Client: The target is an SRPBCC domain-containing protein from Bacteroidota: MNTTHNITADSSKNVAFELFTSITINASAESVWKVLTDFEQYPEWNPFIKEIRGISFEPGGQIFAHIDNMKFKPIVQIYKENHIFEWLGKLFIKGLFDGRHRFELVENADGSTTLHHSEKFSGILVGLMKKKLDTEIRDSFEAMNVALKRRVEGQESRV

The starting minibinder is: DIDEKILKKIIKKILEKIIEVLEKILAKAKKEEKKSGTEKITEKVEDIEDQIDNLNNFIDRFLP

Consultant: All structures and binding changes here are computed predictions, not lab measurements.

Client: The first mutant is D50->S + F58->K + L63->Y. The binder's D50 touches target K71, F58 sits against L91, F97, L125 and M129, and L63 meets M129. Does it hold on any differently?

Consultant: Yes, its predicted hold is far weaker, and no reliable bound structure emerges. Putting a charged lysine into a greasy patch is a plausible cause, though the changes aren't tested separately.

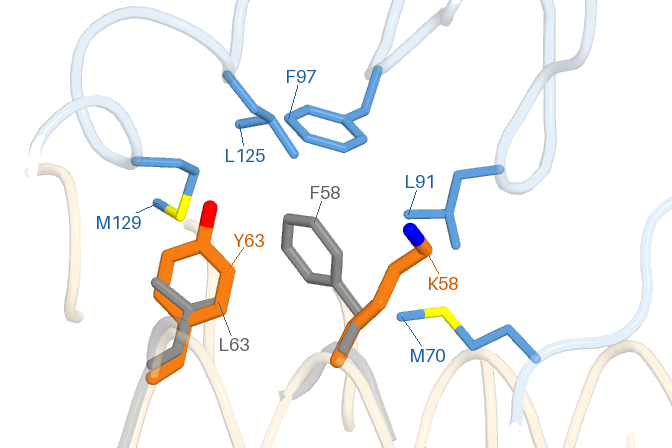
F58->K and L63->Y laid onto the earlier pose near target L91, F97 and M129, with old side chains gray, new ones orange and target residues blue. Here and below, any dashes link polar atoms that lie close in one sampled model; the description keeps to bonds found in a majority of the models.

Client: L7, in the binder's first helix, rests on target L128. Would L7->T improve on the running best?

Consultant: No, it's predicted to be a lateral move. Threonine still reaches L128, so a full leucine seems unnecessary.

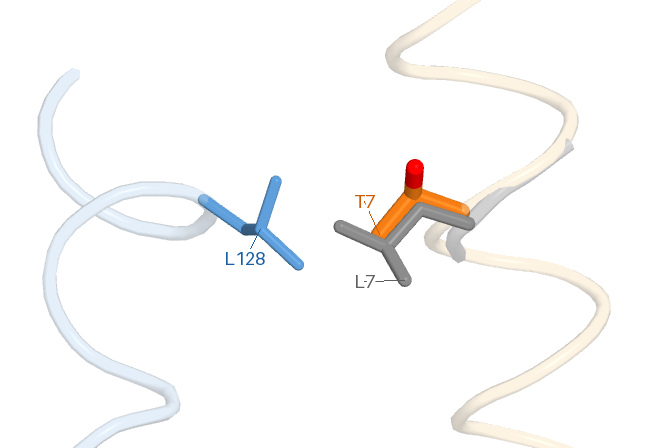
L7->T beside target L128.

Client: Explain what N54->R does. This second-helix asparagine touches target M70 and hydrogen-bonds to the K71 backbone.

Consultant: Predicted binding is essentially unchanged. Arginine keeps those contacts and adds target F72 and the L91 backbone, while binder E43 pairs with K73. But binder N57 loses its hydrogen bond to N69, and R61 its salt bridge to E136, so the gains and losses may cancel.

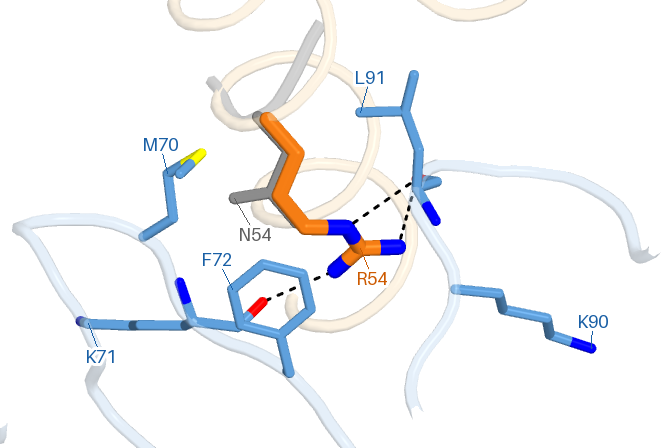
N54->R near target M70, K71, F72 and L91.

Client: Binder D47 forms a salt bridge with target K73, N54 meets M70 and K71, and L63 touches M129. Does D47->S + N54->S + L63->I alter the grip?

Consultant: Yes, the modelled grip weakens. S54 and I63 keep their partners, but S47 only grazes K73. Losing that charge pair may be the cost, though it isn't isolated.

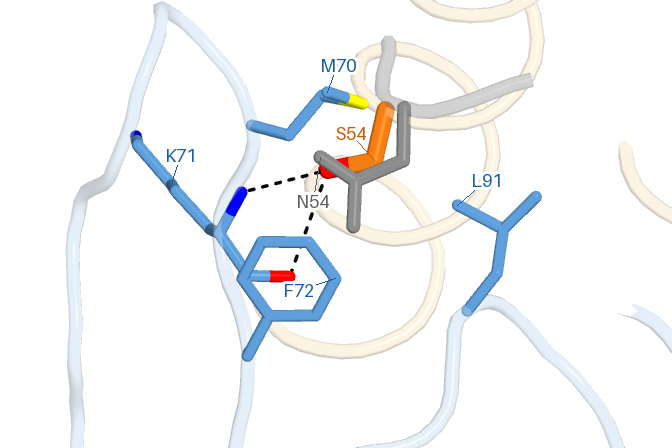
N54->S near target M70, K71, F72 and L91.

Client: R61, late in the binder's second helix, forms salt bridges with target D68 and E136. Would R61->F be an upgrade?

Consultant: Yes, a predicted improvement, and it becomes the running best. Phenylalanine lies against target K132, E136 and I137, with a backbone hydrogen bond to K132. Binder N57 also gains packing on N69, and F62 on F97. Covering I137 and the carbon stems of the charged residues probably pays better than the salt bridges, which compete with water.

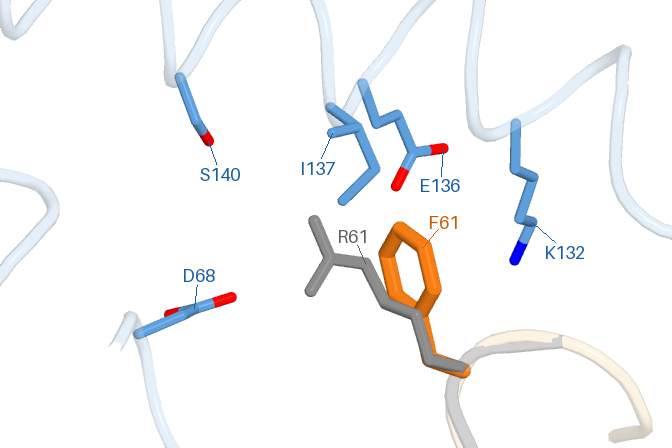
R61->F near target D68, K132, E136 and I137.

Client: What does L55->Y do? That binder leucine sits against target L91 and F92.

Consultant: It impairs predicted binding. Tyrosine touches F92 but not L91, and binder I18, L22 and Q51 all lose F92. The bulkier ring seems to disrupt the cluster around F92, despite new contacts elsewhere.

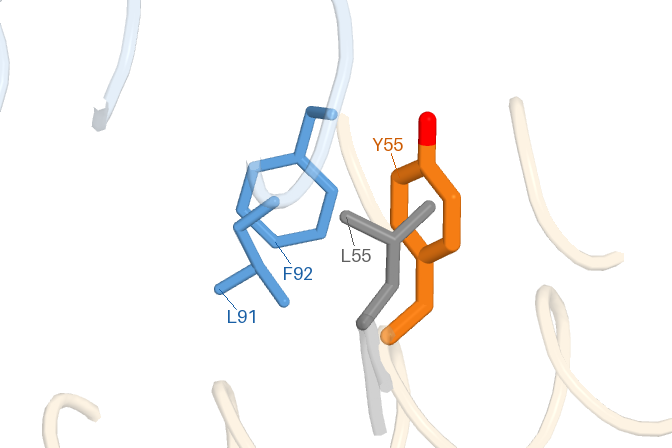
L55->Y beside target L91 and F92.

Client: Take L7->D + N54->V + F61->L. Binder L7 touches target L128, N54 meets M70 and K71, and F61 covers K132, E136 and I137. Is the hold any different?

Consultant: Yes, it's predicted to be much weaker, with no trustworthy placement on the target. A charge beside L128, the loss of asparagine's hydrogen-bonding group and the missing ring could each contribute.

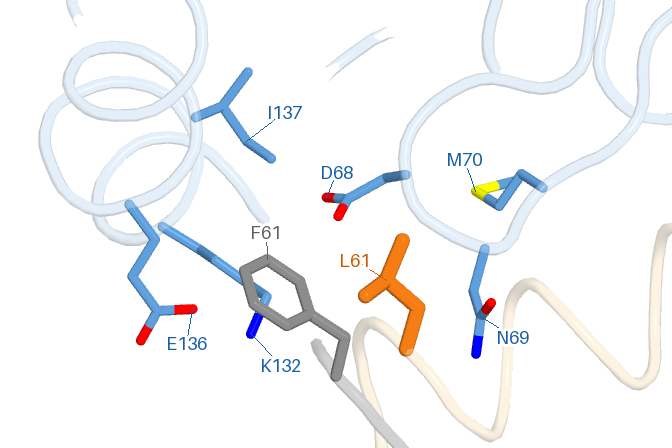
F61->L near target K132, E136 and I137.

Client: Would K8->F + N54->R + F61->Y beat the running best? Binder K8 leans on target L128, N54 on M70 and K71, and F61 on K132, E136 and I137.

Consultant: No, it's a large predicted setback. F8 adds target M129, R54 trades M70 for F72 and L91, and Y61 hydrogen-bonds to E136, while binder D50 loses K71. These contacts don't explain the drop. N54->R was neutral in the earlier design, which tentatively points to the other changes.

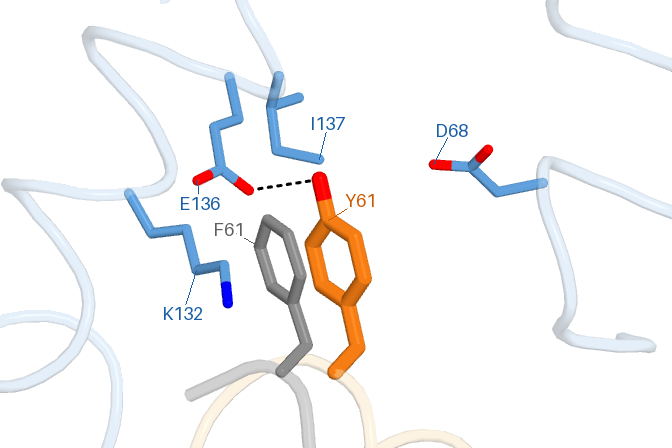
F61->Y near target D68, K132, E136 and I137.

Client: Explain the effect of L7->V + N57->P + F61->L. Binder L7 touches target L128, N57 touches M70 and hydrogen-bonds to the N69 backbone, and F61 lies on K132, E136 and I137.

Consultant: It severely impairs predicted binding. V7 hardly reaches L128, P57 loses the hydrogen bond, and L61 keeps only its backbone bond to K132. The first helix also loses contacts with target F92 and L125. Proline probably distorts the second helix, and the lost packing at 61 may add to the damage.

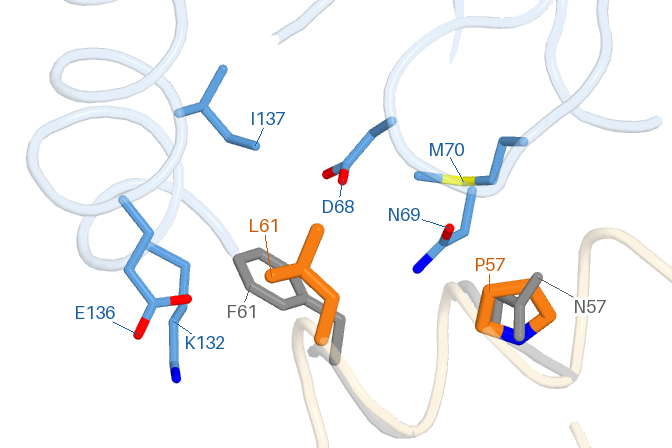
F61->L and N57->P near target N69, M70, K132 and I137.

Client: Binder I25 has no lasting target contact, F58 touches target M70, L91, F97, L125 and M129, and F62 touches F97, M129, K132 and L133. Does I25->E + F58->V + F62->L shift the hold?

Consultant: Not really; the prediction is about the same. E25 stays clear of the target, V58 keeps only L91, and L62 moves to L128. New contacts, including binder L15 on target L96 and F61 on M129, may compensate. The running best stays.

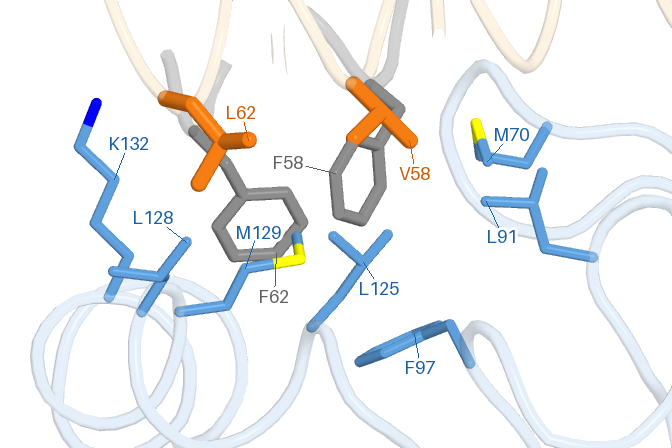
F58->V and F62->L near target L91, F97, L128 and M129.

Client: K44, in the binder's second helix, makes no consistent contact with the target. Would K44->H be a step up?

Consultant: No, it's predicted to be a sideways step. Histidine doesn't engage the target either, which likely explains why.

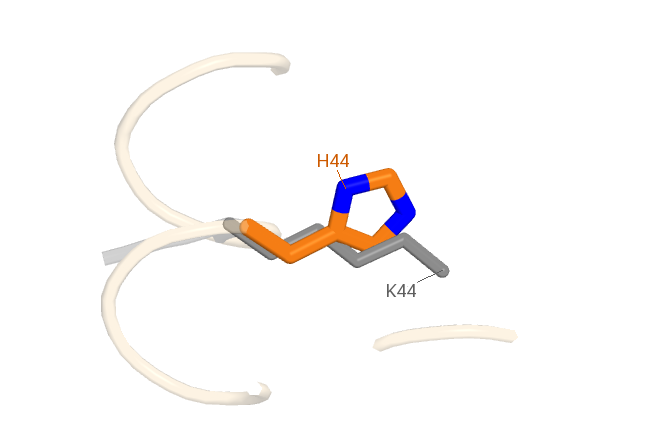
K44->H, with no target residue close enough to draw.

Client: How does L22->Y + F58->M + F61->M affect binding? Binder L22 touches target F92, F58 fills the patch around L91 and F97, and F61 covers K132, E136 and I137.

Consultant: Predicted binding falls sharply. Y22 keeps F92 and M58 keeps most of its patch, but M61 retains only the backbone bond to K132, and binder F62 loses F97 and L133. Flexible methionines may anchor this end poorly, though Y22 could share the blame.

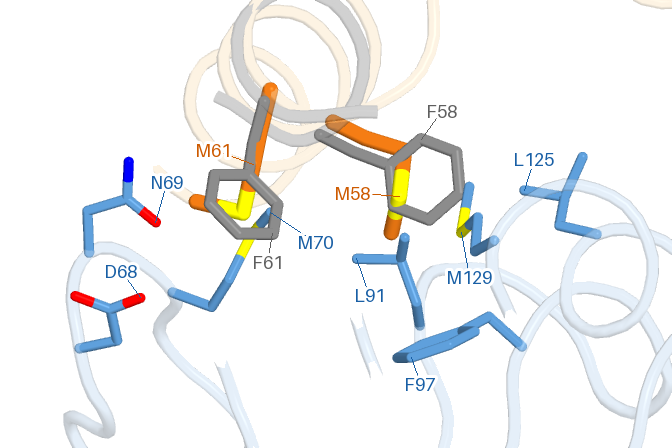
F58->M and F61->M near target M70, L91, F97 and M129.

Client: In the running best, binder E4 rests on target L128. With E4->R, does it hold on any differently?

Consultant: Not really; the modelled hold is much as before. Arginine only brushes target G127 and L128, suggesting that this contact near the binder's tip matters little.

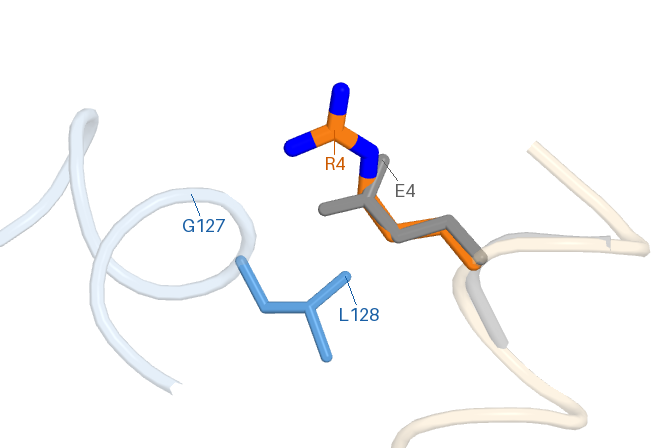
E4->R near target G127 and L128.

Client: Would E4->D + L15->Y + F61->L improve our hit? Binder E4 touches target L128, L15 grazes L96, and F61 lies on K132, E136 and I137.

Consultant: No, a major setback is predicted. D4 keeps L128 and Y15 reaches F92, but L61 scarcely meets its partners. Binder L55, F62 and L63 lose contacts too. Every mutant so far that replaces F61 fares far worse, which suggests phenylalanine matters, although each carries other changes.

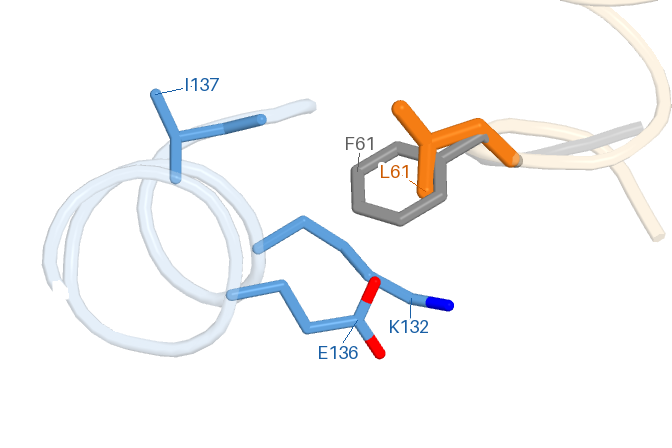
F61->L near target K132, E136 and I137.

Client: Explain what L7->Q + I11->A + F58->V does. Binder L7 touches target L128, I11 touches L125, and F58 spans M70, L91, F97, L125 and M129.

Consultant: It enhances predicted binding and becomes the running best. Q7 keeps L128, A11 just skims L125 and L128, and V58 keeps M70 and L91. Binder L15 now packs against L96 and L125, and L63 against L128, though Q51 and L55 lose their packing on F92. Smaller side chains may let the helices settle differently, but no single change can take the credit.

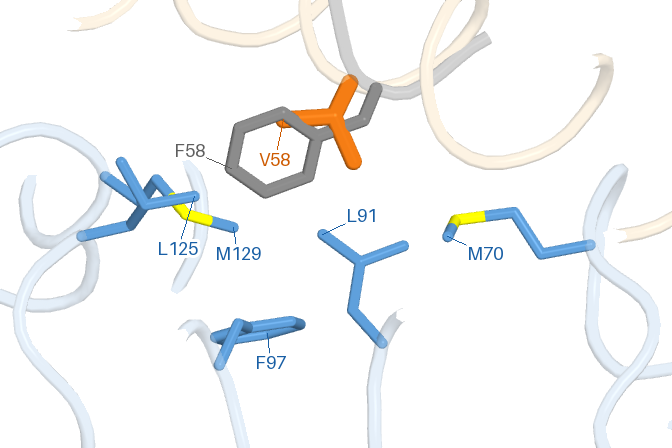
F58->V near target M70, L91, F97, L125 and M129.

Client: T42, in the binder's second helix, has no stable target contact. Does T42->S make a difference to the grip?

Consultant: Not really; the predicted grip is similar. Serine also stays off the target, so the lost methyl group probably matters little. The running best stands.

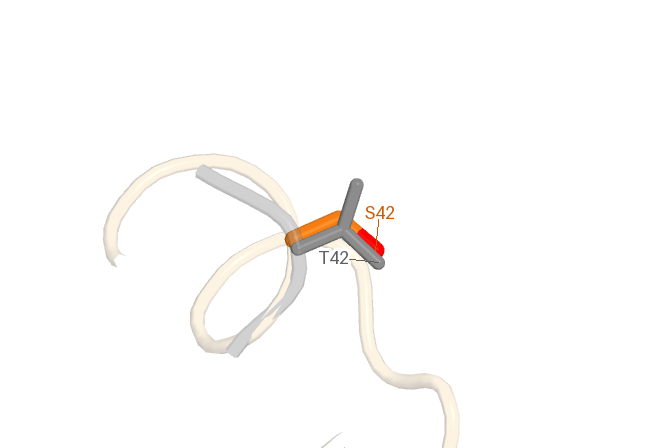
T42->S, with no target residue near enough to show.

Client: Binder Q7 touches target L128, D50 touches K71, and Q51 grazes F92. Would swapping the running best for Q7->N + D50->E + Q51->N help?

Consultant: No, it's a predicted setback. The shorter N7 nearly loses L128, while E50 keeps K71 and N51 packs against F92. Binder E4 gains a salt bridge to K131, and F61 gains I137, so the contacts don't readily explain the decline.

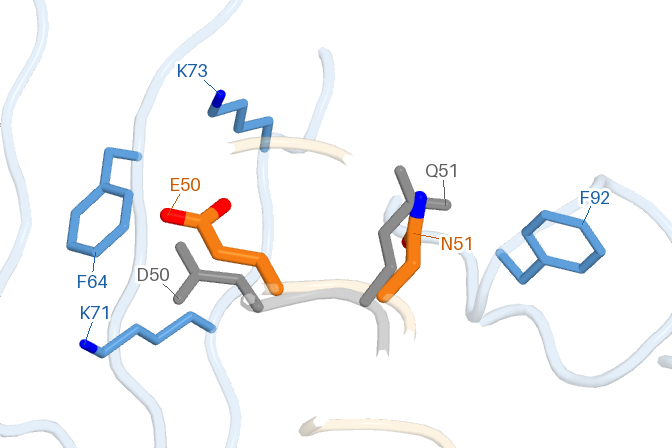
D50->E and Q51->N near target F64, K71, K73 and F92.

Client: Which design is best overall?

Consultant: The one carrying L7->Q + I11->A + F58->V + R61->F, which is predicted to bind better than the start, with a confidently modelled interface: DIDEKIQKKIAKKILEKIIEVLEKILAKAKKEEKKSGTEKITEKVEDIEDQIDNLNNVIDFFLP

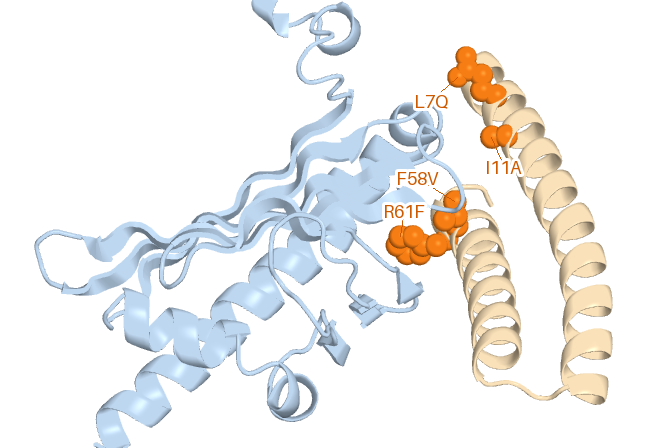
The final complex, with the target pale blue, the binder pale orange and side chains that differ from the start as orange spheres.

Client: What does this target want from a binder?

Consultant: The predictions favor mostly hydrophobic packing with a polar edge. The clearest preference is phenylalanine at binder position 61, against target K132 and E136. Beside it, F62 covers M129, L133 and I137, though leucine is tolerated there in one combination. Valine suffices at 58, against M70 and L91. Aliphatic residues at 15, 18, 22 and 55 cover target L96, L125, F92 and L91, while Q7, K8 and L63 meet L128.

Along the edge, the favored design keeps an acid at 47 for target K73, and hydrogen-bond donors at 54 and 57 for the K71 and N69 backbone. Binder positions 4, 42 and 44 tolerate the changes tried.

The predictions argue against tyrosine at 55 and, less certainly because the changes come in groups, against lysine at 58, proline at 57 and replacing F61. They favor fit over bulk, since the best design has smaller side chains at 11 and 58 than the start.